Researcher: The target is a four helix bundle protein from the FCB group.

Target sequence: MNKSDFIEVLKQRTKQLAIDVIHMYDKIQKTDATRIIGRQLIRSVTSTAANYRATCIARSQKEFFSKISIVVEEADETLFWLEILKEANFASSETIDPLINETLEILKIMSKARKNAGNN

Starting nanobody, numbered sequentially along the chain: EVQLLESGGGLVQPGGSLRLSCAASGFTIFVGAMSWVRQAPGKGPEWVSGILAVFEVIYYADSVKGRFTISRDNSKNTLYLQMNSLRAEDTAVYYCARSALDKIDSLDAIAYRGQGTLVTVSS

The two are predicted to dock like this:
Amino acid sequence: MNKSDFIEVLKQRTKQLAIDVIHMYDKIQKTDATRIIGRQLIRSVTSTAANYRATCIARSQKEFFSKISIVVEEADETLFWLEILKEANFASSETIDPLINETLEILKIMSKARKNAGNN
Amino acid sequence: EVQLLESGGGLVQPGGSLRLSCAASGFTIFVGAMSWVRQAPGKGPEWVSGILAVFEVIYYADSVKGRFTISRDNSKNTLYLQMNSLRAEDTAVYYCARSALDKIDSLDAIAYRGQGTLVTVSS
């Protein structure tokens, strides 16, 4: 990883997760349930990526904390909808587990940053 | 008013150690990208080390890796650079600097820096 690239790598990771979730959703069977879940999932995963980018340009501790808190909430919601899709058998473990694992990693990183920003 | 005040420089023999401090006021070092930059006499500035404290991520230039350690004390709003195994080529004025999170090692993107503290490594 290049010296200045942690931030850019994380921007790319959150964006790529959103793209991967959209591609996964395109491949699953469409029912009334998957359409409702999919709409919420796509909203939350794209919001995670977009709000992380906004967090990176925050100019104050309060602004950073506010924006990273949104990222944490949207990442956690993303995880919930992915778990729902898996547990309701709308997607195979092979397809969805990489997405769940990446969402968990992103959630852990963002939760640590939020905690660190809140403690000061 | 944003201020950065470096201290701890001095004269030291090769192989010796120094600890530099950077006291910050007017902002919290924990949220921004903070770095140490040095400028040797007659040369351009060189990025040395940086920290993204909120993410617990630390970087070093290859020339100092293994010898220097960046750290901070959030309760004192102070950034540190522990310099061990000093060499003559480490002689420079050392500055602490603040930049945007995504510009930590960009010398052109430094938003604030202090007046510097002189480190001289000489026999």

Modeller: Nothing here is measured in a lab: the structures are predicted, and each effect is judged from a model's assessment of the interface.

Researcher: What do Y59L in the nanobody's CDR2 and I104Q in CDR3 do?

Modeller: This variant is predicted to bind much more weakly than its parent, the starting design. In the parent, Y59 hydrogen bonds to the backbone of target F6, while I104 has no steady contact. Leucine's side chain cannot make that bond, which is a plausible cause, but the variant has no reliable pose to inspect.

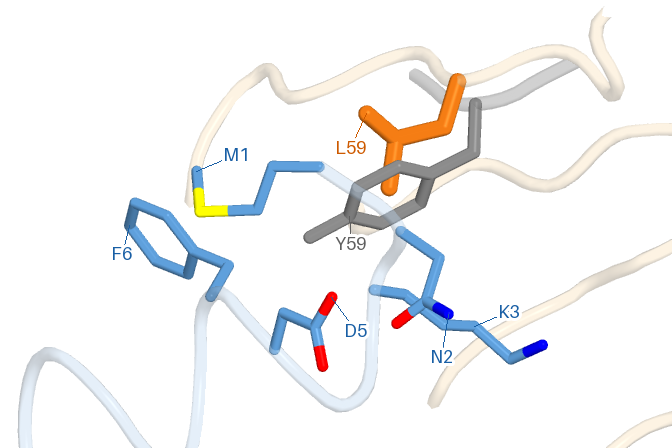
Y59L near target D5 and F6, with the old side chain gray, the new one orange and target residues blue. Each close-up shows one of several predicted models, with close polar atoms joined by dashes; a bond that most other predictions lack is treated as absent in the text.

Researcher: What about E56G in CDR2 with I104A?

Modeller: The pair is expected to hurt badly. The parent's E56 lies against target K112, forms a salt bridge with it and hydrogen bonds to target N116. The variant's placement is uncertain, but glycine has no side chain to reach either partner.

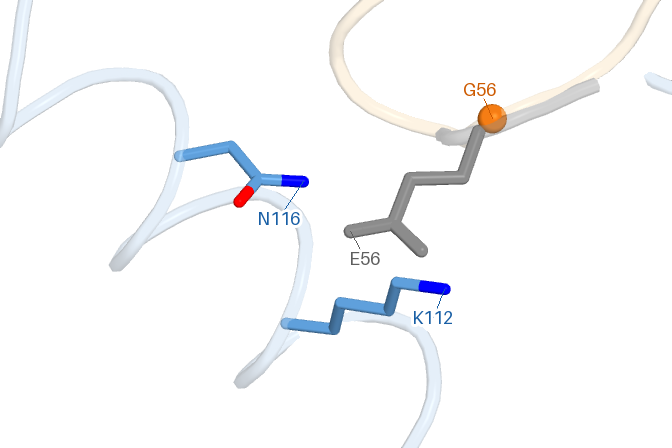
E56G beside target K112 and N116.

Researcher: And L52D and Y59D in CDR2, with L101F in CDR3?

Modeller: They are predicted to be strongly deleterious, leaving no convincing complex. Binder L52 normally rests on target F6 and I7, and binder L101 on target I7 and F64. Charge beside this hydrophobic patch, crowding by the new ring or loss of the tyrosine could each contribute.

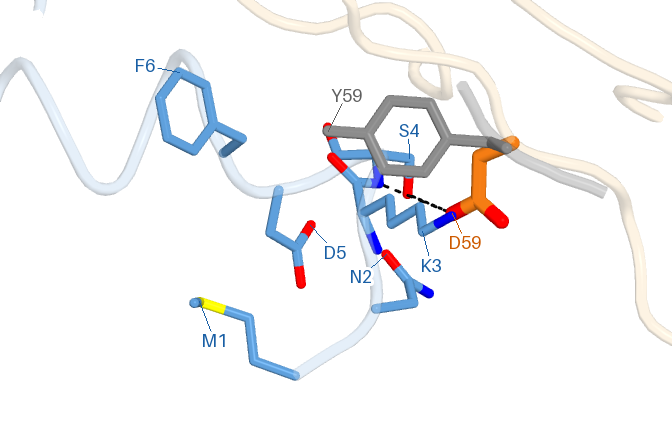
Y59D beside the target stretch from M1 to F6.

Researcher: How does Y59M fare alone?

Modeller: It is predicted to bind far worse, so replacing this tyrosine is enough for a large drop. No dependable pose emerges. Methionine is long and hydrophobic but lacks the ring and hydroxyl, suggesting that the backbone of target F6 needs a firmly positioned hydrogen bond partner.

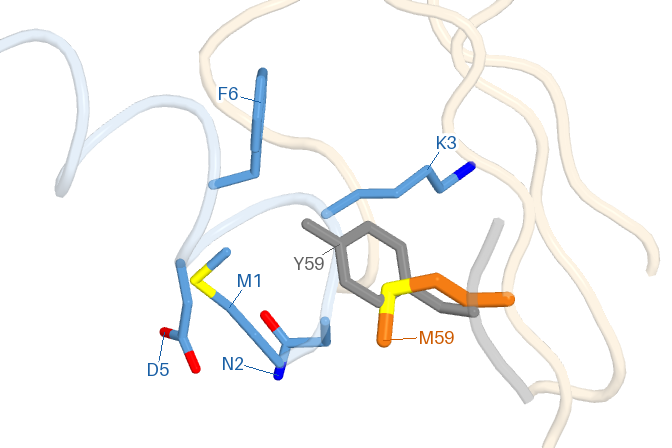
Y59M near target K3, D5 and F6.

Researcher: What happens with V54A, F55R and V57I, all in CDR2?

Modeller: Predicted binding is much weaker, and the new contacts are uncertain. In the parent, V54 sits against target F64, A113 and A117, F55 against target F6, I7, I109 and A113, and V57 against target F6. Arginine probably suits this nonpolar surface poorly, and alanine would cover less of it, though their effects cannot be separated.

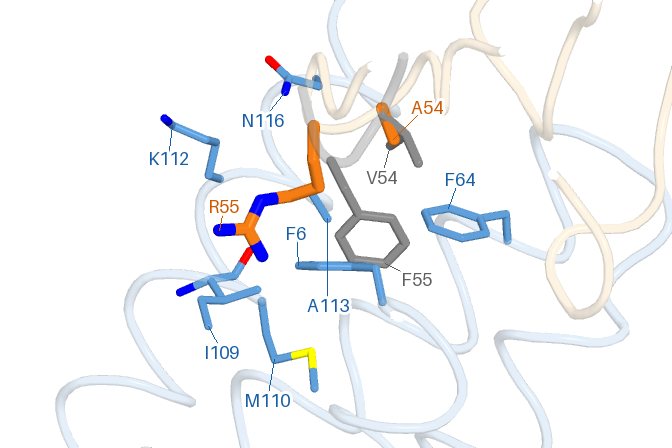
F55R and V54A laid onto the parent's pose, near target F6, F64, I109 and A113.

Researcher: What does G32F in CDR1 do?

Modeller: It is predicted to bind more tightly and becomes the parent. Glycine has no steady contact, whereas phenylalanine lies against R59 and S60 in a target loop. Binder V31 also gains contact with target A117. The ring probably helps by covering surface that glycine cannot reach.

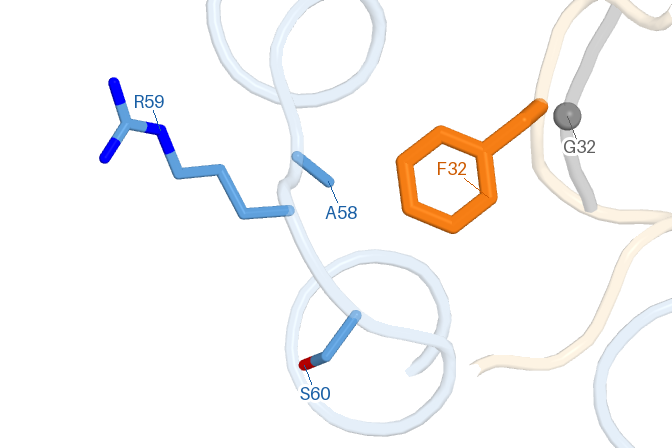
G32F beside target A58, R59 and S60.

Researcher: On that parent, what about E56D and Y59V, plus D102I in CDR3?

Modeller: The combination is expected to hurt greatly, and it yields no trustworthy pose. The parent's D102 touches target I7 and forms a salt bridge with target K11, despite the like charge of nearby target E8. Isoleucine removes both attraction and repulsion. Meanwhile, aspartate shortens the reach toward target K112, and valine gives up the tyrosine's hydrogen bond.

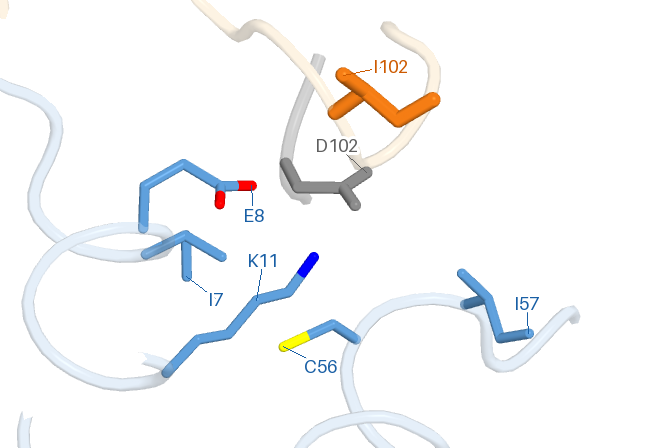
D102I laid onto the parent's pose, near target I7, E8 and K11.

Researcher: How about F30L and V31Y in CDR1, together with L52F?

Modeller: This variant is predicted to bind far worse. In the parent, F30 touches target N120, V31 fits against target Q61, F64 and A117, and L52 meets target I7. Aromatic rings at 31 and 52 may be too bulky, but without a credible pose that remains a guess.

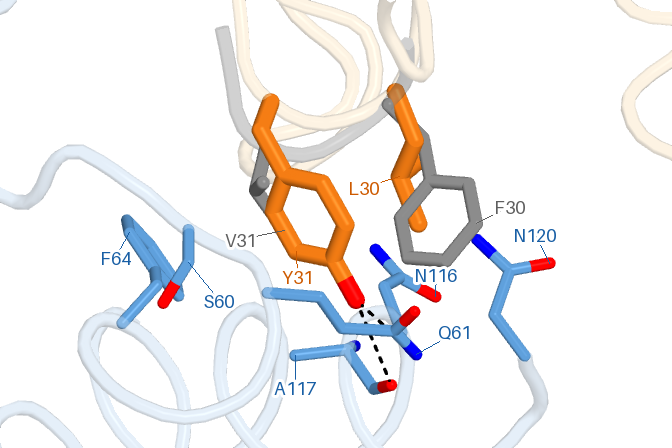
V31Y and F30L near target Q61, F64, A117 and N120.

Researcher: And T28D in CDR1, Y59H, and D105E in CDR3?

Modeller: Together they are predicted to be highly deleterious, with no settled placement on the target. The parent's T28 contacts target Q61, while its D105 only grazes target M1 and N2. Given Y59M, losing the tyrosine could be sufficient, although the other mutations may add to the cost.

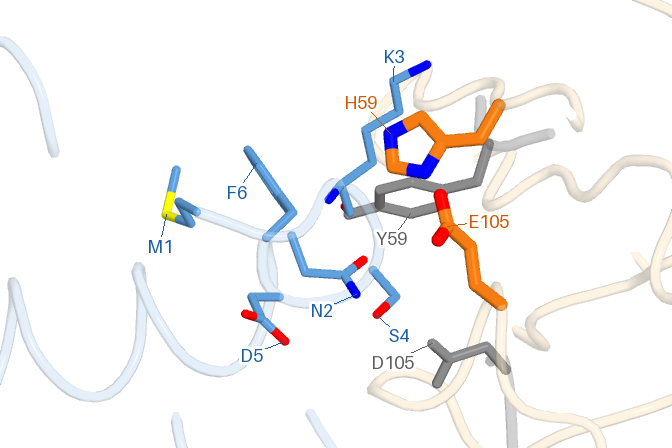
Y59H and D105E near target M1, N2 and F6.

Researcher: What comes of L52F with the CDR3 mutations A100M and L101A?

Modeller: Binding is expected to be much weaker. In the parent, L101 rests on target C56 and F64, and A100 just brushes target C56. Trimming the leucine could leave a gap, while the larger residues at 52 and 100 may not fit. The modelled complex is too uncertain to tell.

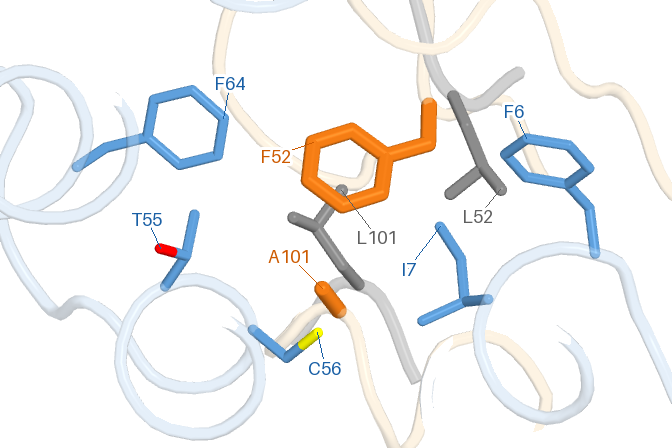
L101A and L52F near target I7, C56 and F64.

Researcher: What about L52V with Y59H?

Modeller: That variant is predicted to bind far more weakly. The shorter valine loses contact with target I7. Histidine hydrogen bonds to the target backbone at K3 instead of F6, and lies against target K3 and S4. Binder F55 trades target I109 for Y52, and binder D105 picks up target S4. These new contacts apparently do not make up for the old ones.

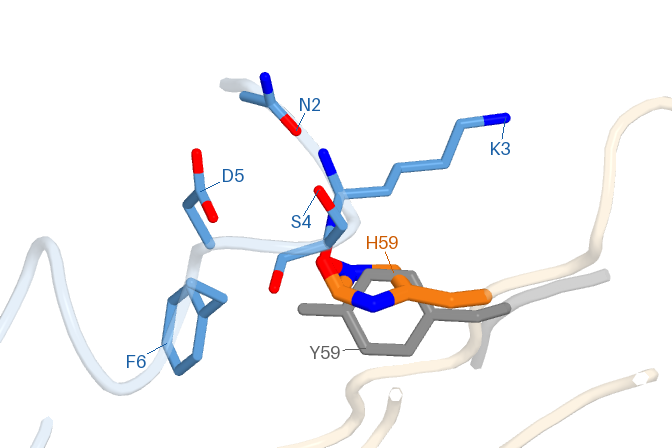
Y59H beside target K3, S4 and F6.

Researcher: How do E56D and L101V fare?

Modeller: They are expected to hurt severely, and no reliable pose remains. Both keep their chemical character but shorten the side chain. Reach may therefore matter, whether from binder 56 to target K112 and N116, from binder 101 to target C56 and F64, or both.

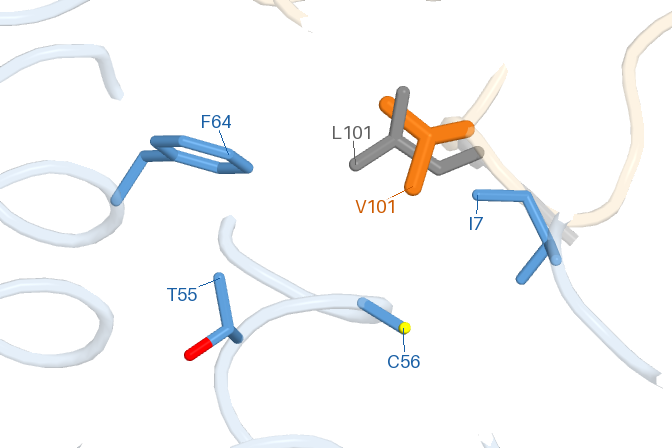
L101V near target I7, C56 and F64.

Researcher: And E56G with D102S?

Modeller: The prediction is for much worse binding. These mutations remove the carboxylates that pair with target K112 and K11. The variant cannot be placed with confidence, but any relief from repulsion by target E8 seems too small to offset the losses.

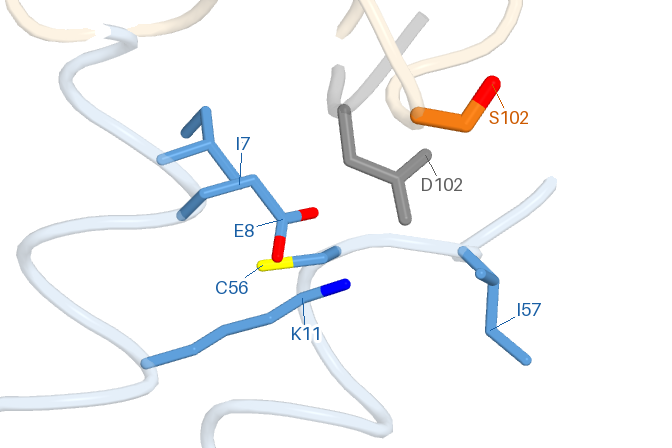
D102S laid onto the parent's pose, near target I7, E8 and K11.

Researcher: What do F30I, D105L and the CDR3 mutation A111D do?

Modeller: This variant is predicted to bind much more tightly, and all three mutations are carried forward. Binder 30 goes from resting on target N120 to lightly touching target Q61 and N116. Binder 105 goes from grazing target M1 and N2 to lying against target D5, where losing a negative charge might help. Binder 111 has no steady contact before or after. These modest shifts do not clearly explain so large a gain, and no single mutation can take the credit.

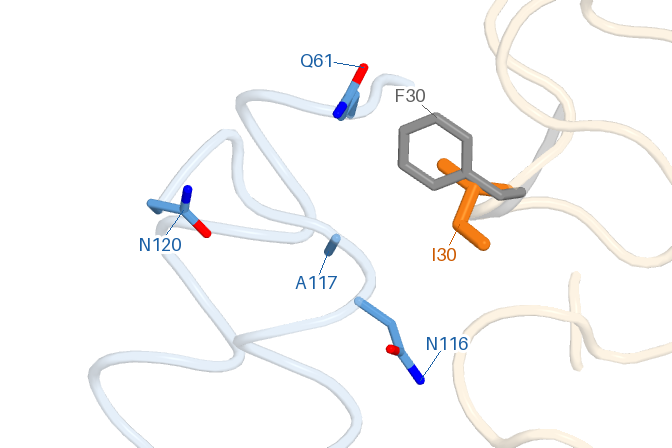
F30I near target Q61, N116 and N120.

Researcher: From there, what about L52I and L105G?

Modeller: The pair is predicted to be beneficial, giving a new parent. Leucine at 52 contacts target F6 and I7, whereas isoleucine keeps only I7. Glycine at 105 gives up target D5 and just skims target M1, while binder F55 gains target L10. Isoleucine keeps leucine's size and hydrophobicity, so its different branching may simply fit better.

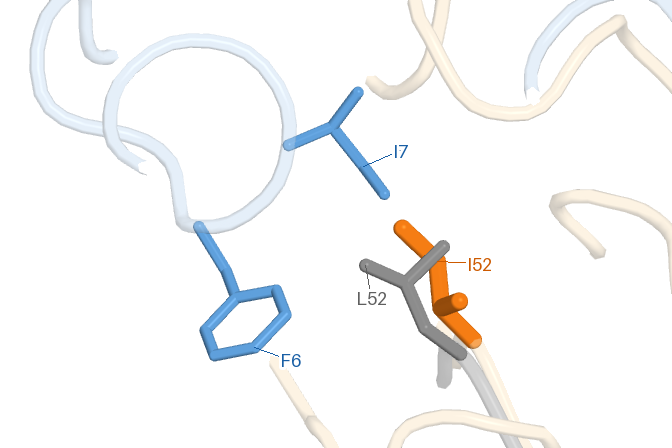
L52I beside target F6 and I7.

Researcher: How does V54F do alone?

Modeller: It is predicted to bind far worse. Phenylalanine keeps the backbone hydrogen bond to target N116 and the contacts with target F64 and A117, but exchanges target A113 for Q61. CDR1 contacts change too: T28 loses target Q61, I30 moves from target N116 to N120, and V31 leaves target F64 for R59 and S60. The ring seems too large for valine's niche and probably displaces the neighboring loop.

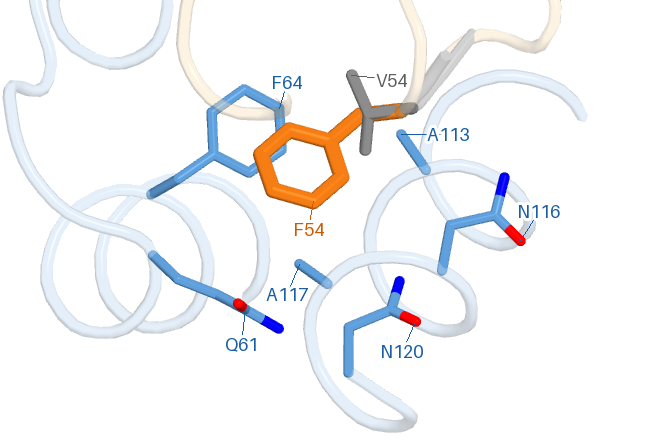
V54F among target Q61, F64, A113, N116 and A117.

Researcher: What happens with G105L, which restores the leucine?

Modeller: It is predicted to be neutral, so the parent keeps glycine. Leucine contacts target K3, where glycine only skims target M1, and binder F55 loses target L10. This suggests that L52I supplies the earlier pair's benefit, and that the contact with target L10 is dispensable.

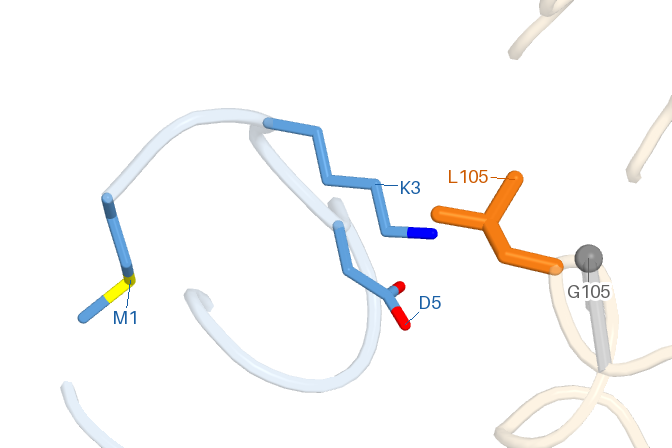
G105L near target M1, K3 and D5.

Researcher: Which design ranks best overall?

Modeller: The one carrying F30I, G32F, L52I, D105G and A111D relative to the start. It is predicted to bind much more tightly than the starting nanobody, and its interface is modelled with confidence.

Its sequence is: EVQLLESGGGLVQPGGSLRLSCAASGFTIIVFAMSWVRQAPGKGPEWVSGIIAVFEVIYYADSVKGRFTISRDNSKNTLYLQMNSLRAEDTAVYYCARSALDKIGSLDAIDYRGQGTLVTVSS

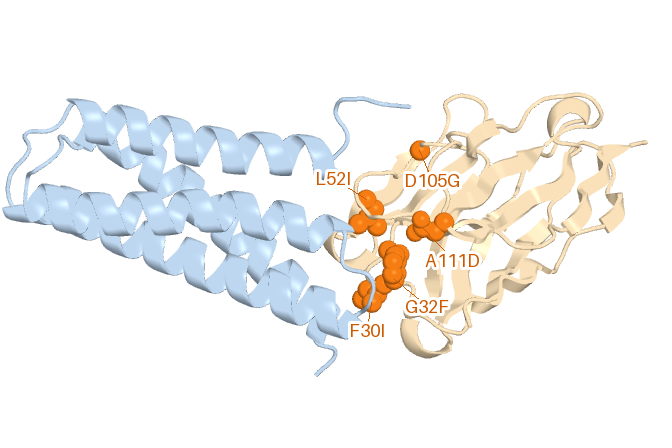
The whole final complex, with the target pale blue, the binder pale orange and side chains that differ from the start as orange spheres.

Researcher: So what does this target want from a binder?

Modeller: The predictions favor closely fitted hydrophobic side chains against its helices. Binder F55 spreads its ring over target F6, I7, Y52, I109 and A113, with binder I52 on target I7 and binder V57 on target F6. A compact valine at 54 suits the space by target F64, A113 and A117. Binder L101 covers target I7, C56 and F64, and its backbone hydrogen bonds to that of C56.

Around that core, they favor tyrosine at 59 for the backbone of target F6, glutamate at 56 for target K112 and N116, and aspartate at 102 for target K11. The case for tyrosine is firmest, since the two acids change only alongside other mutations. In CDR1, phenylalanine at 32 is expected to help by reaching target R59, while binder T28, I30 and V31 together meet target Q61, F64 and N116. Binder 105 accepts glycine or leucine.

The predictions argue most directly against replacing Y59 or putting a bulky ring at 54. With less certainty, they also disfavor charge at 52 or 55, shorter side chains at 52, 56 or 101, and aromatic residues at 31, 52 or 101.